Target, a DUF4143 domain-containing protein from Bacteroidales: MLLENLVAIQLFRIYGHDFDNGRVFFYHDGYEVDFYIPDDELAIQVSCSLRDEETRKRETEALQKLPHRLSCRRRLILTYDEEETISDKHGTIEVLPVWKWLLEVTQ
Starting binder, a 66-residue minibinder: NLTKAEKAYLTLVDIALGDMSDEDKAYVMREIDARLEAKGLSVDDPNFAKELFHVVMAVVEAHRAQ

A model of the two together, with the target as the first chain:
């Protein structure tokens, strides 16, 4: 199973699949952000690893561009096992392992 | 009463196994249990959630690659 699919399924369980409410979006307009949740102003990228510099740049830059278009209270990169905080002019981007995120979102 | 970590584990397993047959689920669960036992991992371990996630993903990915 791709890590992105696991995250997508959990997001749909949390926020529902009610397309009339637009609870989980896939953002694609010149750059890609895997998920945006308007209710929480939450943007999420999923990548197995950021060790590849091209991947790191692409995922991070998209999250730095997004606040120009949409309100972002929290910006996440969910990974297999990496954890980091990236600071920029919009605040922080949190890099979290998916296992830690699953604990965070489980009631 | 399930702990938060146990609830997260059940969610992870449910999603990762997906719509596998009951036979495949039983097989995969036995492989997961065997790897957890080999590690000596218990629910009281502070690394339980992390190690569990890695074991589940590794077993499921290996099974689906067959």
């Amino acid at each position: 199973m791709l890590l992105e699919n696991l995250v997508a399924i959990q997001l749909f369980r949390i926020y529902g699949h009610d397309f009339d409410n637009g609870r989980v979006f896939f953002y694609h307009d010149g750059y890609e952000v895997d998920f945006y949740i308007p209710d929480d102003e939450l943007a999420i990228q999923v990548s197995c690893s950021l060790r590849d510099e091209e991947t790191r740049k692409r995922e991070t830059e998209a999250l730095q561009k997004l606040p120009h278009r949409l309100s972002c209270r929290r910006r996440l990169i969910l990974t297999y096992d990496e954890e980091e905080t990236i600071s920029d002019k919009h605040g922080t981007i949190e890099v979290l392992p998916v296992w830690k995120w699953l604990l965070e979102v489980t009631q | 009463n399930l702990t938060k970590a146990e609830k997260a584990y059940l969610t992870l397993v449910d999603i990762a196994l997906g719509d596998m047959s009951d036979e495949d689920k039983a097989y995969v669960m036995r492989e997961i249990d065997a790897r957890l036992e080999a590690k000596g991992l218990s629910v009281d371990d502070p690394n339980f959630a992390k190690e569990l996630f890695h074991v589940v993903m590794a077993v499921v990915e290996a099974h689906r690659a067959q």

The site lies where two helices of the target, one near each end of the chain shown, meet two loops. The first helix offers L6, I9, Q10 and R13, with M1 just ahead of it; the second offers V98, W99, L102 and L103. One loop adds Y80, the other T106 and Q107. It is mostly a greasy surface, with one positive charge at R13 and polar groups at the edges.

The starting binder covers it with helices 1 and 3. On helix 1, I15 lies along L6, I9, Q10 and R13, L12 meets L102, D14 pairs with R13, and K4 and K7 hydrogen-bond to the target's backbone at L103 and Q107. On helix 3, F53 sits among Y80, V98, W99 and L102, A49 and K50 rest on W99, and M57 reaches L6 and Y80. All poses and effects here are computed from models of the interface; nothing was measured at the bench. Each step below alters the template, meaning the best design so far, and is compared with it.

The first step is E31K + E61M. E31, on helix 2, has no lasting contact with the target, and E61, late in helix 3, only grazes M1. Variant E31K + E61M is predicted to behave as an improved binder, and it becomes the template. K31 still touches nothing on the target, while M61 makes light contact with M1 and Y80. A plausible reason is that a greasy side chain suits the edge near M1 better than an acid does, but the two mutations are not separated.

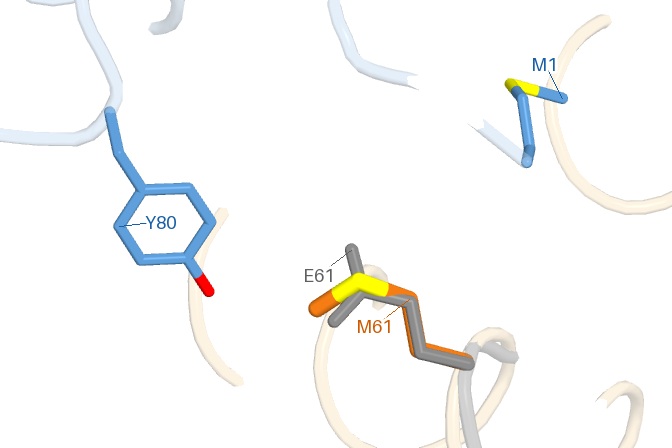
Close-up of E61M near target residues M1 and Y80, with the old side chain in gray, the new one in orange and the target in blue. Dashes in these pictures mark polar contacts in a single prediction; a bond that most other predictions lack is treated as absent in the text.

Next comes A5E + K50R + R64K. A5 lightly touches L103 from helix 1; on helix 3, K50 lies on W99 and R64 on M1. Modelling suggests that this variant binds the target far less tightly than the template, which stays as it was. The model finds no arrangement it trusts, so there are no new contacts to read. K50R and R64K both keep their positive charge, so the acid placed beside greasy L103 is the more drastic change and perhaps the more harmful one.

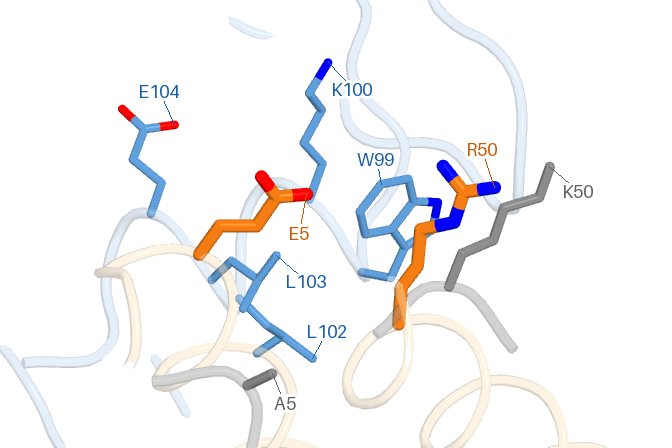
Close-up of A5E and K50R, laid onto the earlier pose, with target residues W99, K100, L102, L103 and E104.

The following step is T11H + I15L + R64V. T11 brushes Q10 and R13, I15 covers M1, L6, I9, Q10 and R13, and R64 rests on M1. The predicted affinity conferred by these mutations trails that of the template by a wide margin, so the template is kept. H11 hydrogen-bonds to Q10 and reaches T106, and L15 keeps most of its contacts and adds L102, but V64 touches nothing. K4 and A8 lose T106, and K7 loses its bond to the backbone of Q107. The larger histidine may push the start of helix 1 away from that loop.

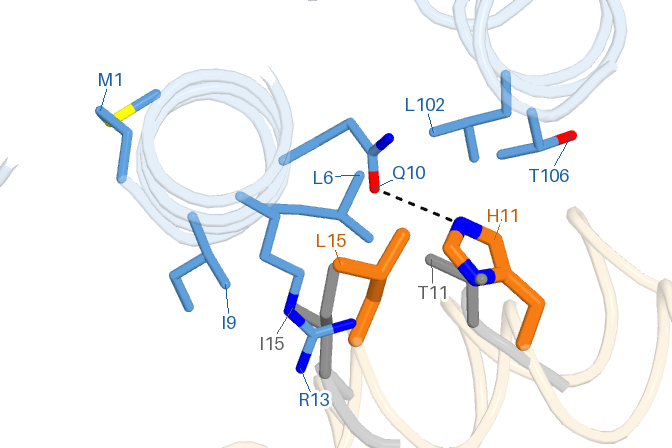
Close-up of I15L and T11H with target residues M1, L6, I9, Q10, R13, L102 and T106.

L12K + A49V is tried next. In the template, L12 sits against L6 and L102, and A49 lies on W99 and L103. Against the template, L12K + A49V is expected to lose heavily on binding, and the template does not change. No dependable pose comes out, so the contacts cannot explain the loss directly. The likeliest reason is that lysine brings a charge to a spot lined with leucines, though the extra bulk of V49 could also contribute.

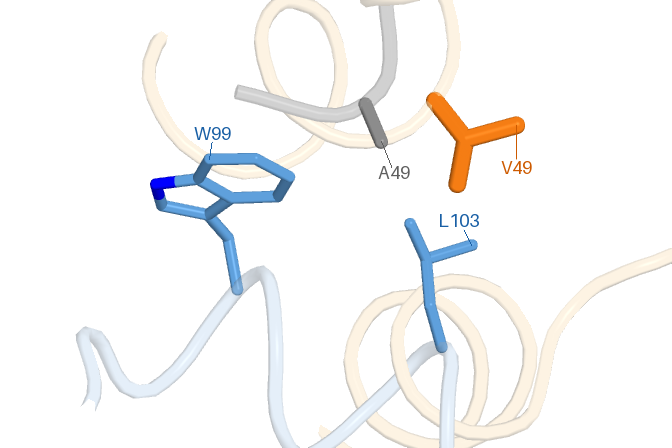
Close-up of A49V, laid onto the earlier pose, with target residues W99 and L103.

In the next step, F48N + R64K, both mutations are on helix 3. F48 has no steady contact with the target, and R64 rests on M1. Carrying F48N + R64K, the binder is predicted to form a stronger interaction with the target than the template does, and it becomes the new template. N48 still makes no contact, and K64 just reaches L2. These contacts do not account for the gain, and the credit cannot be divided between the two.

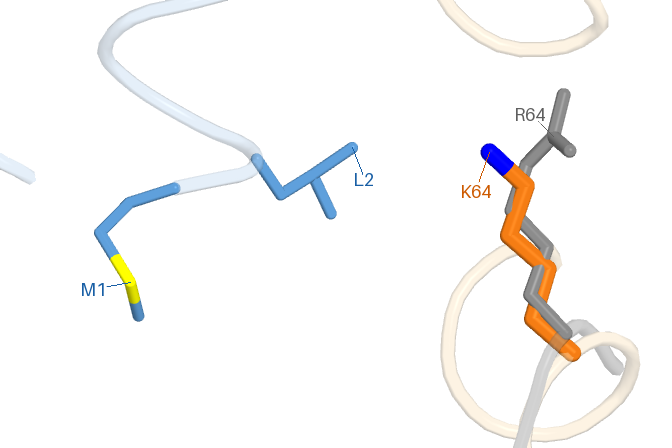
Close-up of R64K with target residues M1 and L2.

A16L + K50R + A58G follows. A16 and A58 make no lasting contact, while K50 lies on W99. Variant A16L + K50R + A58G is predicted to behave as an improved binder and is carried forward. L16 now covers L2 and L6, R50 keeps W99 and forms a salt bridge with the target's D81, and G58 touches nothing. L12 and F53 also gain L6. New greasy contact and a matched charge probably both help, though their shares are unknown. K50R and R64K now sit together in the template, which shifts suspicion for the earlier failure further towards A5E.

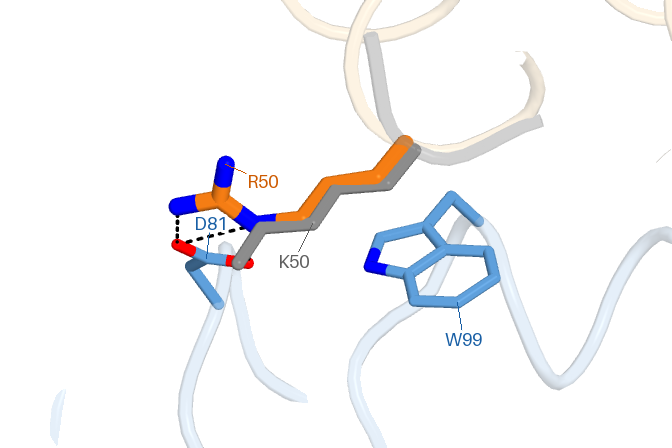
Close-up of K50R with target residues D81 and W99.

The step after that is K7N + K64V. K7 lies on T106 and hydrogen-bonds to the backbone of Q107, and K64 rests on L2. In the model, this variant binds the target about as tightly as the template, which is retained. N7 keeps the bond to Q107 but gives up T106, and V64 loses L2. Both sites are at the rim, where a lost contact probably costs little.

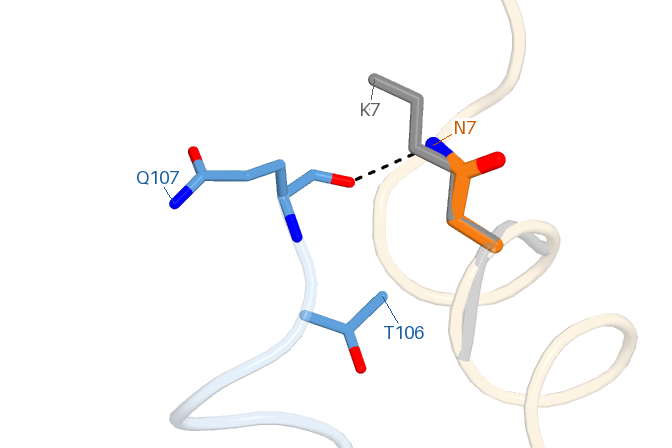
Close-up of K7N with target residues T106 and Q107.

L12W + P46I returns to L12, which touches L6 and L102, and adds P46, which skims L103 from the start of helix 3. The predicted affinity conferred by L12W + P46I trails that of the template, so the template remains. W12 holds on to L102 but not L6, I46 gains a fuller contact with L103, and M61 drops L2. Tryptophan is greasy enough for this spot but probably too large to fit as leucine does.

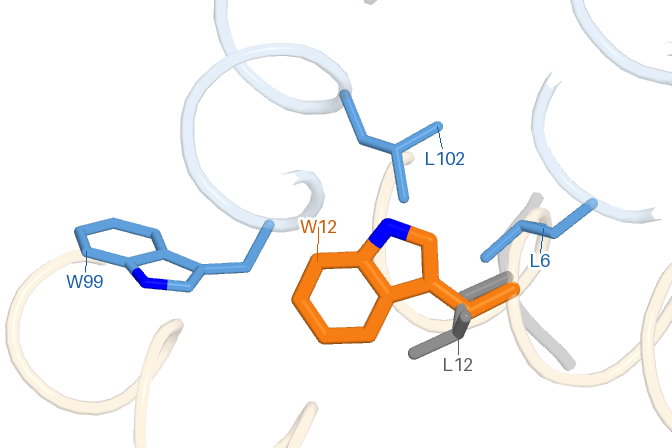
Close-up of L12W with target residues L6, W99 and L102.

With A8P + I15D + K64D, three contacting residues change at once. A8 lies on L103 and T106, I15 covers L6, I9, Q10 and R13, and K64 rests on L2. Against the template, this variant likely loses on binding, and by a large margin; the template stands. D15 gains a salt bridge with R13 but keeps only I9 of its other contacts, while P8 and D64 touch nothing. K4 loses both its contacts and K7 loses T106. Proline tends to disrupt a helix, which may explain the trouble at that end, and one new charge pair apparently does not make up for the rest.

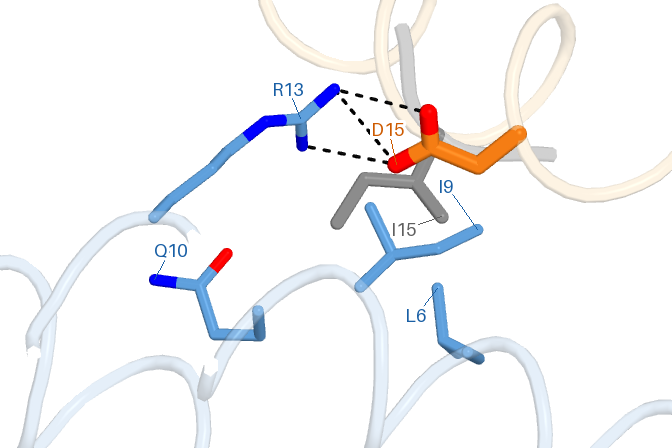
Close-up of I15D with target residues L6, I9, Q10 and R13.

D14N + F53A + M57R is the next step. D14 makes a salt bridge with R13, F53 touches L6, Y80, V98, W99 and L102, and M57 lies on L2 and Y80. Carrying these mutations, the binder is predicted to form a far weaker interaction with the target than the template does, and the template is unchanged. The model no longer settles on a reliable pose. Removing the large ring at 53 is a likely cause, but the lost charge at 14 and the added one at 57 may matter too.

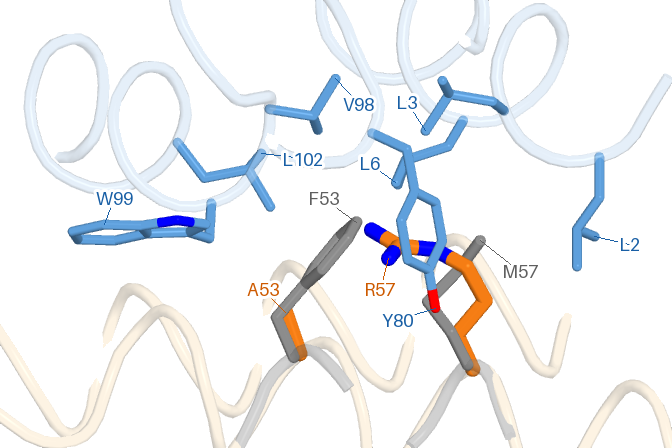
Close-up of F53A and M57R, laid onto the earlier pose, with target residues L2, L3, L6, Y80, V98, W99 and L102.

R50K + K64R swaps one positive residue for another at two sites. R50 pairs with D81 and lies on W99, and K64 rests on L2. Variant R50K + K64R is predicted to behave as a binder equivalent to the template, which is kept. K50 still lies on W99 but loses the salt bridge, and R64 keeps L2. The bridge to D81 therefore seems to be worth little by itself, unless R64 makes up for it.

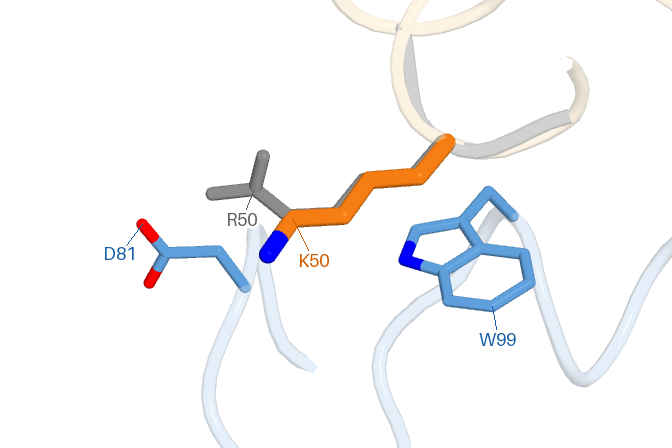
Close-up of R50K with target residues D81 and W99.

A8T + F53I comes next. A8 lies on L103 and T106, and F53 has its five neighbors, L6, Y80, V98, W99 and L102. The prediction is that this variant binds the target far less tightly than the template, so nothing is carried forward. T8 actually gains L102 and a hydrogen bond to T106, but I53 keeps only V98 and W99. K7, L12 and K64 each lose a contact as well. Isoleucine is greasy but smaller than phenylalanine and has no ring, so it probably leaves part of the pocket unfilled.

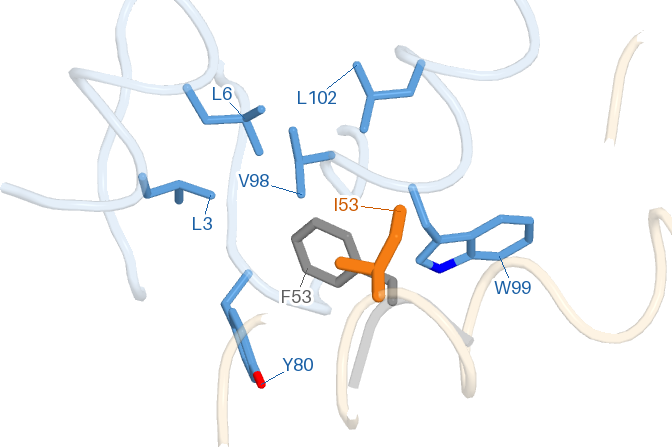
Close-up of F53I with target residues L3, L6, Y80, V98, W99 and L102.

The next step, R50F + H54V, changes two neighbors on helix 3. R50 pairs with D81 and lies on W99, and H54 touches Y80 and D81. The modelled affinity conferred by R50F + H54V trails that of the template, which stays in place. F50 still meets D81 and W99, but without a charge to offer; V54 keeps only Y80. F53 shifts too, trading L6 and L102 for L3. Both mutations give the acidic D81 a less polar partner, which may be part of the cost.

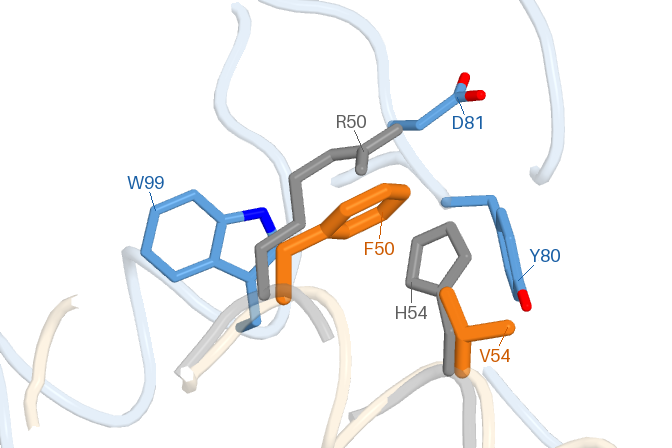
Close-up of R50F and H54V with target residues Y80, D81 and W99.

I15V + L16I + A49K follows. I15 covers L6, I9, Q10 and R13, L16 covers L2 and L6, and A49 lies on W99 and L103. Against the template, this variant is expected to lose on binding by a large margin, and the template is kept. The whole pose moves. V15 touches only Q10 and L102, I16 barely meets L6, and K49 keeps W99 alone, while K4 loses both its contacts. The smaller V15 and the long, charged K49 are both plausible causes.

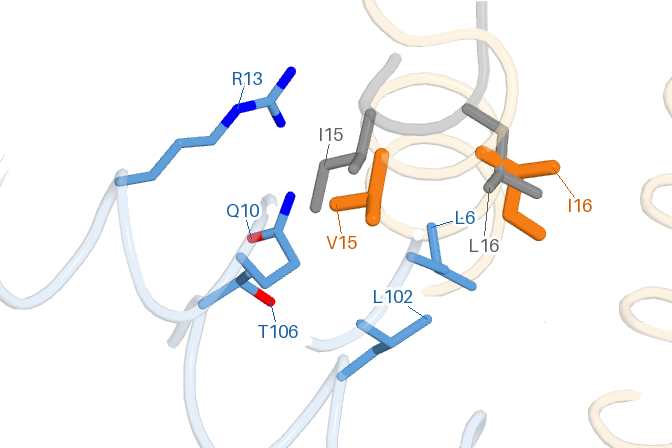
Close-up of I15V and L16I, with the old binder laid onto the new pose, and target residues L6, Q10, R13, L102 and T106.

R50W + F53E is next. R50 pairs with D81 and lies on W99, and F53 sits among L6, Y80, V98, W99 and L102. Carrying R50W + F53E, the binder is predicted to form a much weaker interaction with the target than the template does, so the template holds. No pose is convincing enough to give contacts. An acid in the middle of a greasy, aromatic pocket is the likely problem, although W50 has not been tested apart from it.

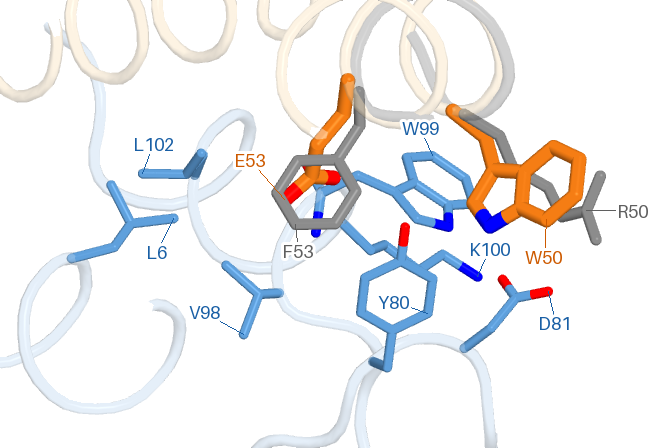
Close-up of F53E and R50W, laid onto the earlier pose, with target residues L6, Y80, D81, V98, W99, K100 and L102.

The step K4Q + A49K has one mutation on each contacting helix. K4 hydrogen-bonds to the backbone of L103 and lies on T106, and A49 lies on W99 and L103. Variant K4Q + A49K is predicted to behave as a compromised binder, and the template is not replaced. Q4 keeps its bond to L103 but leaves T106, and K49 still touches both of its old partners. The contacts explain little of the loss; a charged, bulky side chain where a small alanine had fitted is one possible reason.

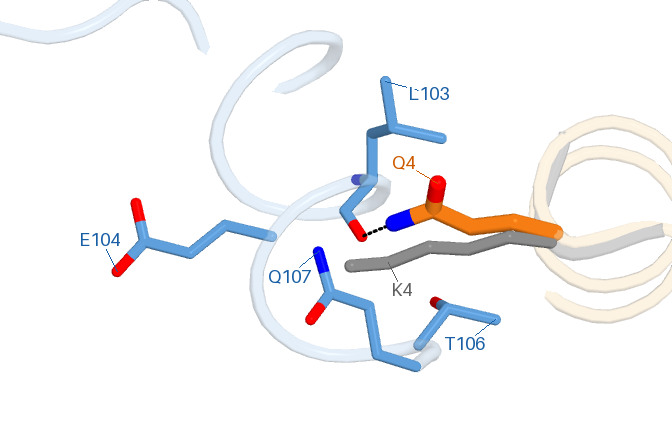
Close-up of K4Q with target residues L103, E104, T106 and Q107.

K4Y + M57W puts two aromatic residues in contact positions. K4 bonds to the backbone of L103 and lies on T106, and M57 touches L2 and Y80. By prediction, this variant binds the target about as tightly as the template, which remains. Y4 gives up the hydrogen bond and lies on L103 and Q107, while W57 meets L3 and Y80. K7, L16 and H54 each lose a contact. The new aromatic surface may offset these losses.

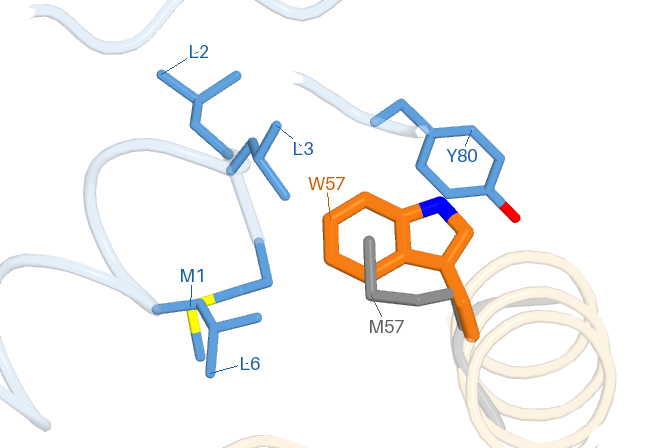
Close-up of M57W with target residues M1, L2, L3, L6 and Y80.

K7E + P46L reverses the charge at K7, which lies on T106 and bonds to the backbone of Q107, and replaces P46, which skims L103. The predicted affinity conferred by K7E + P46L equals that of the template, so the template stays. E7 keeps T106 but loses the bond to Q107, L46 lies more fully on L103, and K4 drops T106. The added greasy contact at L103 may balance what the loop loses.

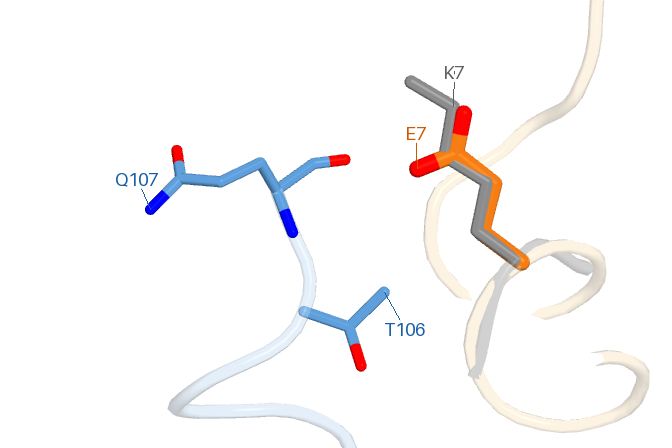
Close-up of K7E with target residues T106 and Q107.

K7R + R50Y is the last step. K7 has the same two contacts as before, and R50 pairs with D81 and lies on W99. Against the template, K7R + R50Y likely ties on binding, and the template is retained. R7 keeps the bond to the backbone of Q107 but not T106. Y50 touches Y80, D81 and W99, and H54 now hydrogen-bonds to Y80, though F53 loses L6 and L102. Tyrosine, both aromatic and polar, seems able to replace arginine here.

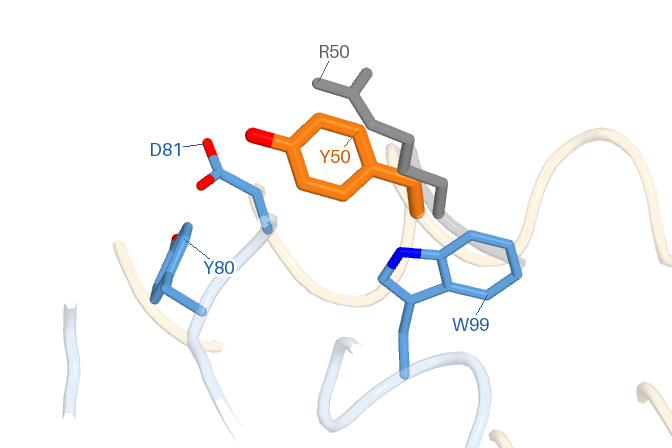
Close-up of R50Y with target residues Y80, D81 and W99.

The best design is therefore the one reached with A16L + K50R + A58G, which also carries E31K, E61M, F48N and R64K. It is predicted to bind far better than the starting binder, with a confident modelled interface: NLTKAEKAYLTLVDILLGDMSDEDKAYVMRKIDARLEAKGLSVDDPNNARELFHVVMGVVMAHKAQ

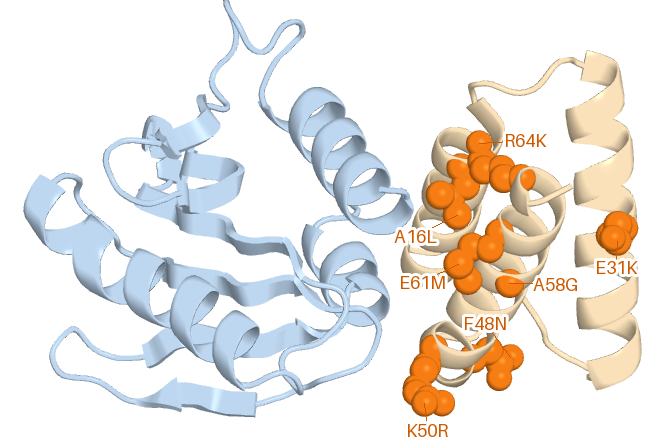
The whole final complex, with the target in pale blue, the binder in pale orange and the side chains that differ from the start as orange spheres.

What this target wants, as far as the predictions go, is a greasy core held by two helices. Position 53 stands out: alanine, isoleucine and glutamate all came with large predicted losses, so the predictions favor a large aromatic side chain, phenylalanine, among L6, Y80, V98, W99 and L102. On helix 1, they favor isoleucine at 15, since leucine, valine and aspartate all appeared in much weaker variants, and leucine at 12, where neither a charge nor a bulkier ring did well. Leucine at 16 adds cover over L2 and L6. Every one of these mutations had company, so the pattern is firmer than any single case.

Small residues are favored where the helices come close to the target: alanine at 49, where valine and lysine went with losses, and alanine at 8, where proline and threonine did. An acid at 5 is also suspect. D14 is worth keeping for its salt bridge with R13, though its only replacement was tested alongside harsher changes.

The rim is more forgiving. Position 7 accepted asparagine, glutamate and arginine in variants that tied, and position 50 accepted lysine and tyrosine, so a partner for D81 looks useful but not essential. Position 64 tolerated valine and arginine. The main things to avoid are charges in the greasy core, bulk at the close-packed alanines, and giving up broad greasy contact for a single new salt bridge.